# Tuning a nanobody against the toxin CcdB

The target is CcdB from Marivita, a member of a family of bacterial toxins. The site is a set of strands and loops where hydrophobic side chains lie beside several acidic ones.

Target sequence: MARQFDVYRTTNDTYVLVLQSDTFDSLATRVVARLVPDDWPDPPLKNLSPKLALGDISLRVQMTQMATLTRQELGTYIGSAAHQRDEIIRATDLLLTDY

Starting nanobody (VHH): EVQLLESGGGEVQPGGSLRLSCAASGFTSSSYALSWYRQAPGKQREWVSTIYKNGSIDYAESVKGRFTISRDNAKNTLYLQMSSLRAEDTAVYYCAAIRVTRGLGPADPDWWKSYWGQGTLVTVKP

A model of the two together, with the target as the first chain:
Amino acid sequence: MARQFDVYRTTNDTYVLVLQSDTFDSLATRVVARLVPDDWPDPPLKNLSPKLALGDISLRVQMTQMATLTRQELGTYIGSAAHQRDEIIRATDLLLTDY
Amino acid sequence: EVQLLESGGGEVQPGGSLRLSCAASGFTSSSYALSWYRQAPGKQREWVSTIYKNGSIDYAESVKGRFTISRDNAKNTLYLQMSSLRAEDTAVYYCAAIRVTRGLGPADPDWWKSYWGQGTLVTVKP
């Protein structure tokens, strides 16, 4: 199933990180944030763009580019960034609650 | 021509073993993360395991302890050693190669490259 911090290649050929808590796993949709290459030019809000590692694959989360996708739209599982939960949660909190 | 070609599938009894191979041609597989996926009839494609370029390895929980992924860069080949096979392991197994290209933006179609094989069938008899 699509778990929190899973990485998917969507059916629209974008790459996303699941942010939605696993306590809501029965919902038909998932809240996600878009992923881009880690060395794409830094946005002004760098602390809202944490880096992720899937082995030696390096990506950057664009926390300001959130979406809600159906489970069908998520497409193909690529890996999990659960080992970086604290960094991801910190950026999510900064965006949504300014903490 | 870029190809990933799986082989080694077949019929096996429960508790048995198979070794799958995935031969890459037309590209250098050592520059990619290599993965196995599987699809049982009537189900969505499921991730099985990935071996990354830096050598780190990850497995789906359903196969941990039973499957071993490996790569031979000199032969441009990915392997999956499957043991303690169960009926629920029956599926078509696909290999995939995935790379993120640094210095390209997300609008560039080459920033995330992937290749997929055609699949090899594994049947675990009841």

All effects on binding described here, like the structures behind them, come from a structure prediction model and not from experiments. Residues are numbered sequentially along each chain, without an antibody numbering scheme.

The starting nanobody meets the target through its CDR2 and CDR3 loops and part of its framework. Each trial changes the baseline, meaning the best nanobody so far, and is compared with it.

## Trial 1: p.Leu104Ile

Problem: Leu104 in CDR3 only grazes target Pro37 and Trp40. What happens when its isomer, isoleucine, takes over?

Solution: The variant ranks far worse, and the model cannot place it confidently. Such light contacts do not explain the loss, though branching nearer the backbone may disturb the loop's shape. Leucine stays.

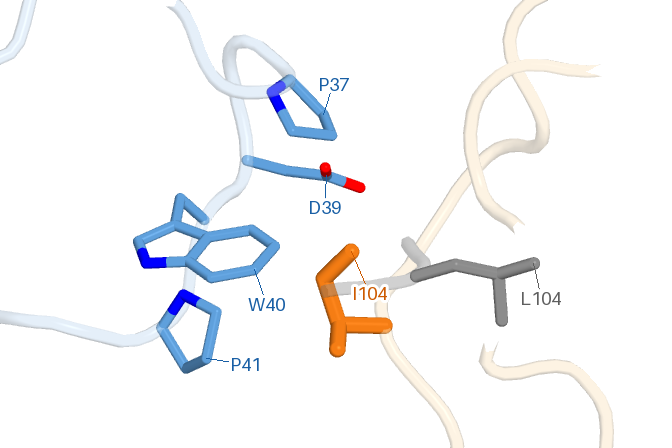
Close-up of p.Leu104Ile, with the old side chain gray, the new one orange, and target Pro37, Asp39, Trp40 and Pro41 blue. Dashes in these pictures mark polar contacts in a single prediction; the text follows the consensus of the predictions, so the two can differ.

## Trial 2: p.Tyr52Arg/p.Asn54Asp

Problem: In CDR2, Tyr52 lies against target Leu54, Gly55 and Ile57, while binder Asn54 touches target Asp56 and forms a backbone hydrogen bond with it. How do arginine and aspartate fare here?

Solution: The pair is predicted to impair binding severely and is dropped. No reliable pose emerges. Putting one charge on a hydrophobic patch and another beside a like charge could each be costly, but this trial cannot separate them.

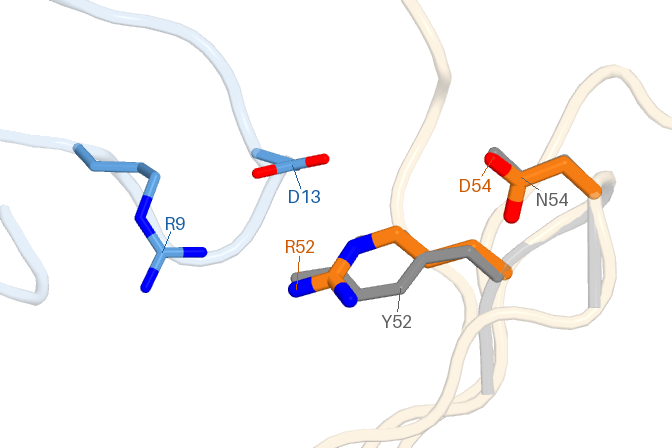
The p.Tyr52Arg/p.Asn54Asp changes with target Arg9 and Asp13, the old binder overlaid on the new pose.

## Trial 3: p.Gly103Asn/p.Gly105Glu

Problem: The backbone of CDR3 Gly103 hydrogen-bonds to target Asp39, and binder Gly105 brushes target Trp40. What if both glycines gain side chains?

Solution: By the model, this variant is far less likely to bind, and its placement is uncertain. The loop may need glycine's flexibility, or glutamate may be repelled by the target's acidic loop. Neither change is kept.

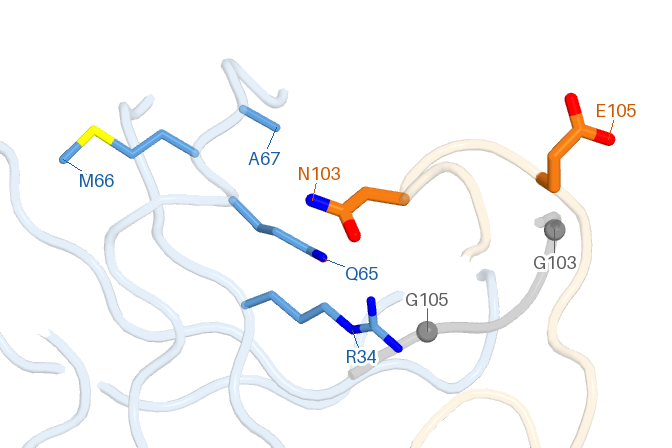
The p.Gly103Asn/p.Gly105Glu changes with target Arg34, Gln65, Met66 and Ala67, the old binder overlaid on the new pose.

## Trial 4: p.Tyr52His

Problem: CDR2 Tyr52 covers target Leu54, Gly55 and Ile57. How does histidine, another aromatic residue, compare?

Solution: The modelled interaction gets much weaker, leaving no dependable pose. Histidine is smaller and more polar, so it probably covers the target's leucine and isoleucine poorly. The baseline keeps tyrosine.

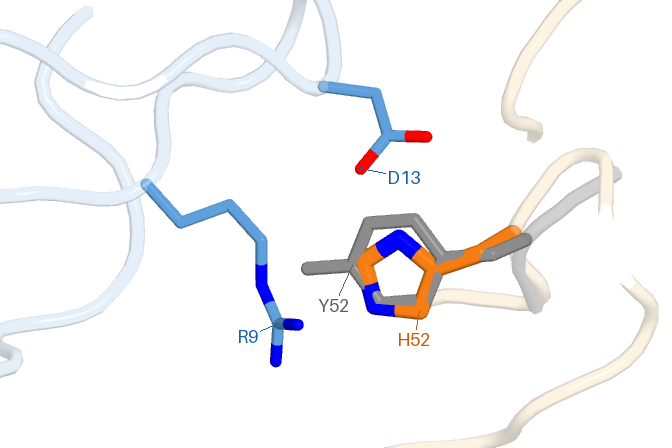
The p.Tyr52His change with target Arg9 and Asp13, the old binder overlaid on the new pose.

## Trial 5: p.Gly105Ser

Problem: Gly105 in CDR3 makes only glancing contact with target Trp40. What does serine do there?

Solution: The design ranks far better and becomes the baseline. Binder Ser105 now rests against target Trp40. A small side chain plausibly fills a gap beside the ring, and it may also steady the loop, since serine allows fewer backbone shapes than glycine.

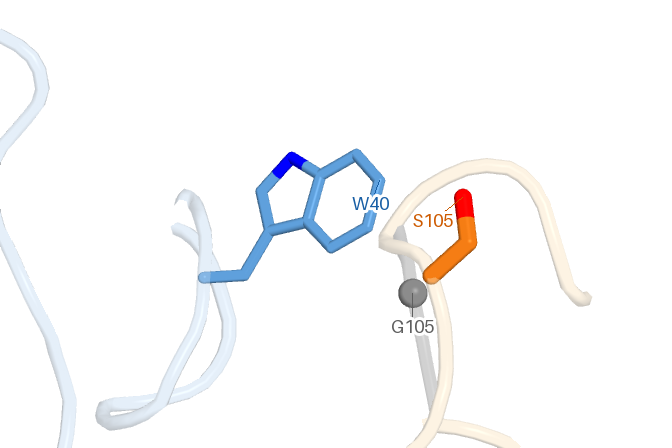
Close-up of p.Gly105Ser with target Trp40.

## Trial 6: p.Asn54Asp

Problem: CDR2 Asn54 now touches target Gly55 and Asp56, with a backbone hydrogen bond to the latter. What is the effect of aspartate alone?

Solution: It is expected to reduce affinity sharply, and the model finds no convincing pose. The two side chains are nearly the same shape, which points to repulsion from target Asp56 as the likely cause. Asparagine remains.

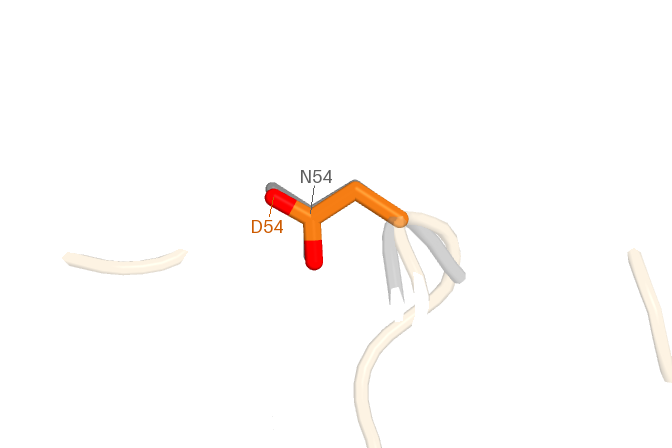
Close-up of p.Asn54Asp, the old binder overlaid on the new pose.

## Trial 7: p.Trp111Phe

Problem: Trp111 in CDR3 nestles among target Tyr15, Val36, Pro37 and Leu59. How does phenylalanine suit this spot?

Solution: The variant ranks far worse, with no trustworthy placement, and is set aside. A single ring probably cannot span the hydrophobic surface that tryptophan's fused rings cover.

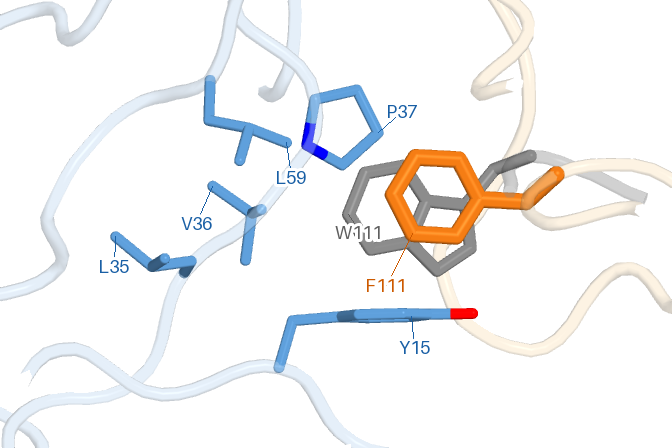
Close-up of p.Trp111Phe with target Tyr15, Leu35, Val36, Pro37 and Leu59.

## Trial 8: p.Ser105Trp/p.Trp111Tyr

Problem: CDR3 Ser105 leans on target Trp40, and binder Trp111 on target Tyr15, Val36, Pro37 and Leu59. What if they become tryptophan and tyrosine, respectively?

Solution: Binding is much less likely by the model, which settles on no clear pose. Position 105 may be overcrowded, position 111 underfilled, or both. The baseline stands.

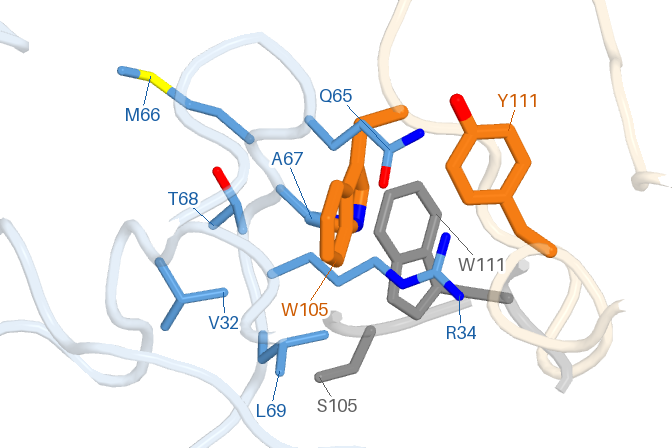
The p.Ser105Trp/p.Trp111Tyr changes with target Val32, Arg34 and Gln65 through Leu69, the old binder overlaid on the new pose.

## Trial 9: p.Arg102Lys

Problem: Arg102 in CDR3 forms a salt bridge with target Asp38 and lies against target Asp39. Does lysine make a difference?

Solution: The ranking is essentially unchanged, so arginine stays. Binder Lys102 keeps the salt bridge but loses the packing against target Asp39, suggesting that positive charge matters more here than exact shape.

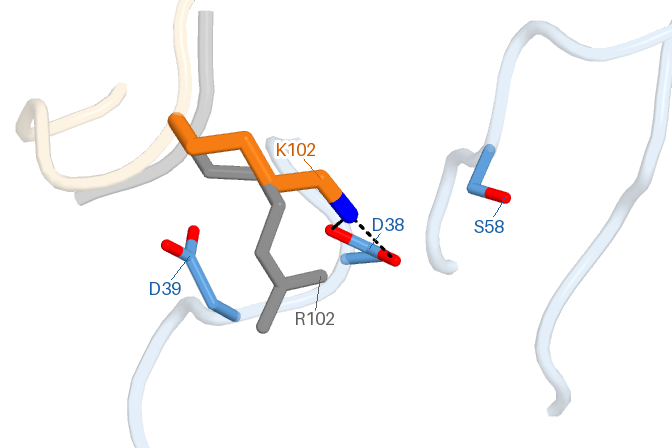
Close-up of p.Arg102Lys with target Asp38, Asp39 and Ser58.

## Trial 10: p.Ser56Gln

Problem: Ser56 in CDR2 scarcely reaches target Gly55. What follows from a change to glutamine?

Solution: The change is predicted to improve binding and is carried forward. Binder Gln56 sits against target Gly55. Glycine leaves its backbone accessible, and the longer, uncharged side chain probably closes the distance to it.

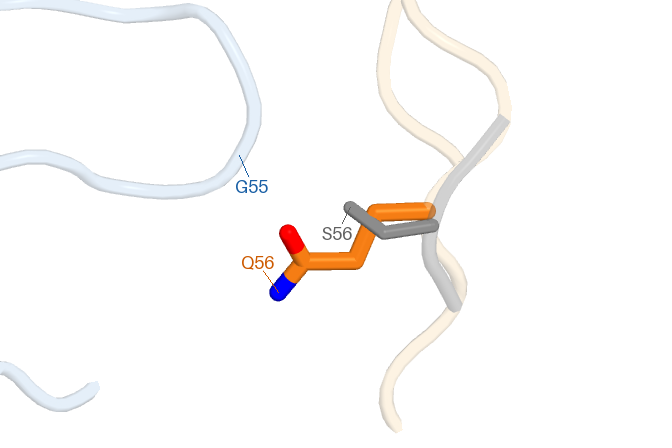
Close-up of p.Ser56Gln with target Gly55.

## Trial 11: p.Ile98Phe/p.Ala107Tyr

Problem: In CDR3, Ile98 skims target Ile57 and Ile78, while binder Ala107 has no consistent target contact. How do two aromatic replacements fare?

Solution: The modelled interaction gets stronger, and both changes join the baseline. Binder Phe98 packs against both target isoleucines, whereas binder Tyr107 only brushes target Arg34 and Trp40. Fuller hydrophobic packing is a plausible reason, but neither change is tested alone.

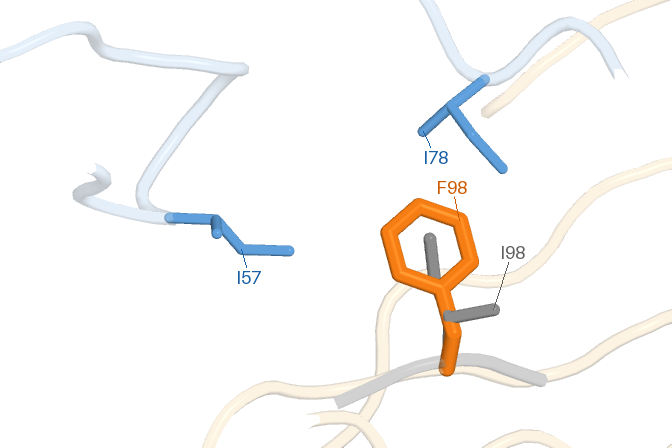
Close-up of p.Ile98Phe with target Ile57 and Ile78.

## Trial 12: p.Gly103Ala/p.Tyr107Ser

Problem: CDR3 Gly103 makes a backbone hydrogen bond to target Asp39, and binder Tyr107 lightly touches target Arg34 and Trp40. What do alanine and serine bring?

Solution: The pair ranks worse and is not kept. Binder Ala103 meets target Trp40 but lacks the hydrogen bond, and binder Ser107 makes no lasting contact. Elsewhere, binder Arg102 loses its hold on target Asp38 and Asp39, and binder Ser105 no longer packs against target Trp40. The loop seems to shift, though either change could be responsible.

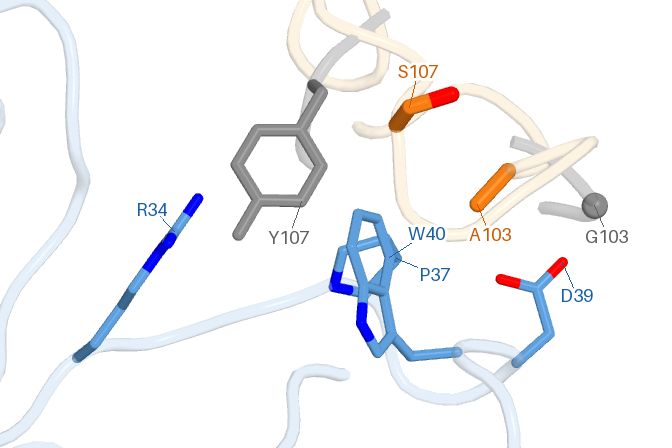
Close-up of p.Gly103Ala/p.Tyr107Ser with target Arg34, Pro37, Asp39 and Trp40.

## Trial 13: p.Phe98Tyr/p.Trp112Tyr

Problem: CDR3 Phe98 contacts target Ile57 and Ile78, while binder Trp112 contacts target Tyr15, Leu59 and Ile78. What happens with tyrosine at both positions?

Solution: A large drop in affinity is expected, and the pose becomes uncertain. Burying a hydroxyl at 98 or shrinking the ring system at 112 could each spoil this hydrophobic cluster. Both changes are discarded.

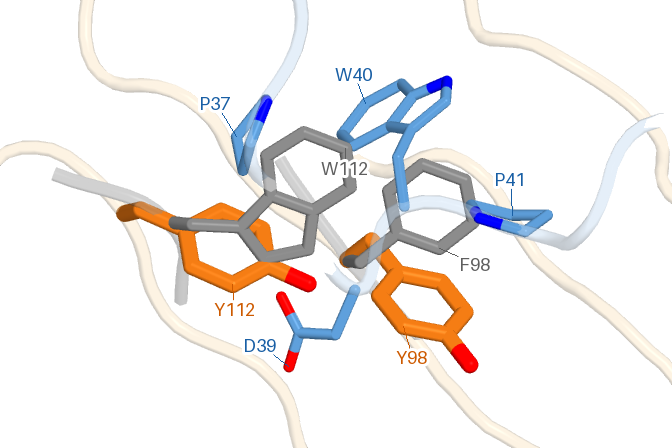
The p.Phe98Tyr/p.Trp112Tyr changes with target Pro37, Asp39, Trp40 and Pro41, the old binder overlaid on the new pose.

## Trial 14: p.Ser105Tyr

Problem: Ser105 in CDR3 rests on target Trp40. How does tyrosine fare next to that ring?

Solution: It ranks far worse and yields no reliable pose, so serine stays. Aromatic rings can stack, but this position probably lacks the room.

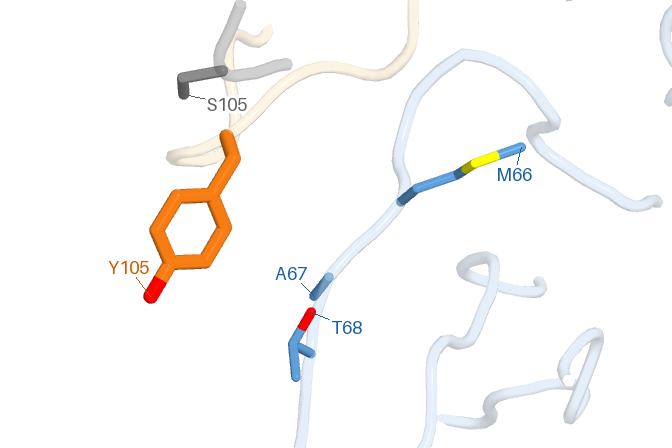
The p.Ser105Tyr change with target Met66, Ala67 and Thr68, the old binder overlaid on the new pose.

## Trial 15: p.Tyr52Met

Problem: CDR2 Tyr52 spans target Leu54, Gly55 and Ile57. What does flexible, nonpolar methionine do in its place?

Solution: The change is predicted to impair binding, and tyrosine is retained. Binder Met52 still touches target Leu54 and Gly55 but misses Ile57, while binder Asn54 and Gln56 lose their packing against target Gly55. Being hydrophobic may let methionine preserve a pose where histidine does not, yet tyrosine's broad ring appears to fit best.

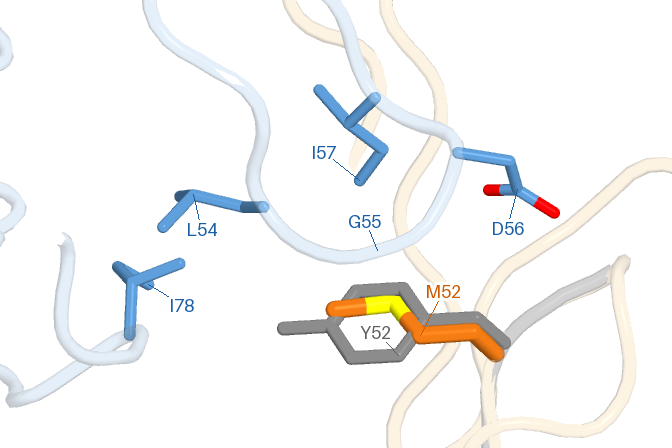
Close-up of p.Tyr52Met with target Leu54, Gly55, Asp56, Ile57 and Ile78.

## Trial 16: p.Ser105Ile

Problem: CDR3 Ser105 sits beside target Trp40. What about isoleucine, which is hydrophobic but has no ring?

Solution: The modelled interaction gets far weaker, with no confident placement, and the baseline holds. Together with the tyrosine result, this suggests a space that takes serine but excludes bulkier side chains.

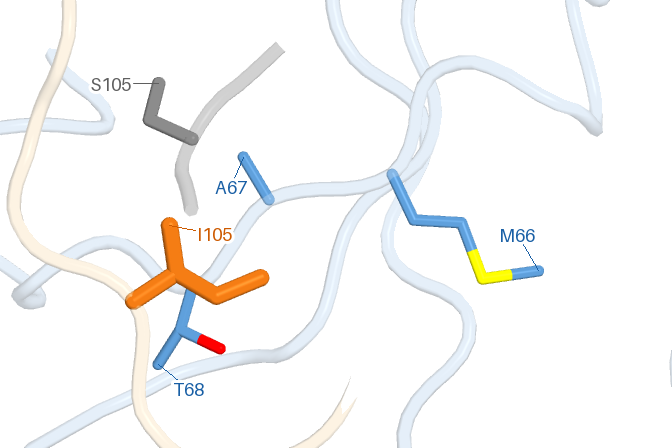
The p.Ser105Ile change with target Met66, Ala67 and Thr68, the old binder overlaid on the new pose.

## The best design

The best of the series is the design from trial 11, carrying p.Ser56Gln/p.Ile98Phe/p.Gly105Ser/p.Ala107Tyr. It ranks far better than the start, and its interface is predicted with confidence.

Final sequence: EVQLLESGGGEVQPGGSLRLSCAASGFTSSSYALSWYRQAPGKQREWVSTIYKNGQIDYAESVKGRFTISRDNAKNTLYLQMSSLRAEDTAVYYCAAFRVTRGLSPYDPDWWKSYWGQGTLVTVKP

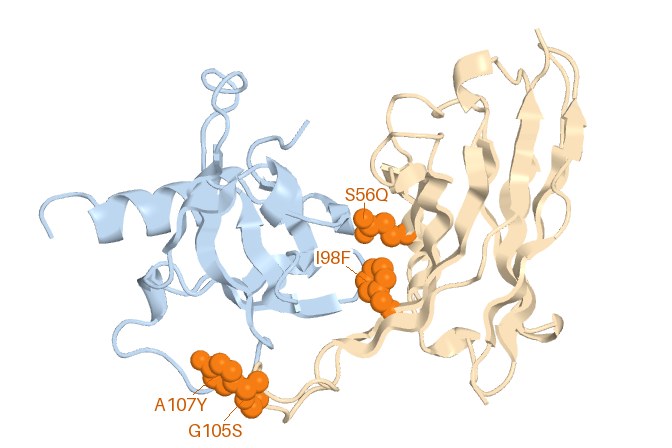
The final complex, with the target pale blue, the binder pale orange, and side chains that differ from the start as orange spheres.

## What this target wants from a binder

The predictions favor large aromatic side chains over the target's hydrophobic strands. Binder Phe98, Trp111 and Trp112 together cover target Tyr15, Val36, Ile57, Leu59 and Ile78, with the clearest evidence for tryptophan at 111. Binder Val100, Pro106 and Ser114 and framework Tyr37, Trp47 and Trp116 also make contacts, but no trial varies them.

Against the target loop bearing Asp38, Asp39 and Trp40, the model prefers a close-fitting CDR3: arginine or lysine at 102, leucine over isoleucine at 104, and a small serine at 105. Glycine looks preferable at 103, although it is only replaced in paired changes. In CDR2, the predictions favor tyrosine at 52 and neutral amides at 54 and 56, gathered around target Gly55.

By the same predictions, a designer should avoid negative charge beside target Asp56, bulk at binder position 105, and smaller rings at binder positions 52 and 111.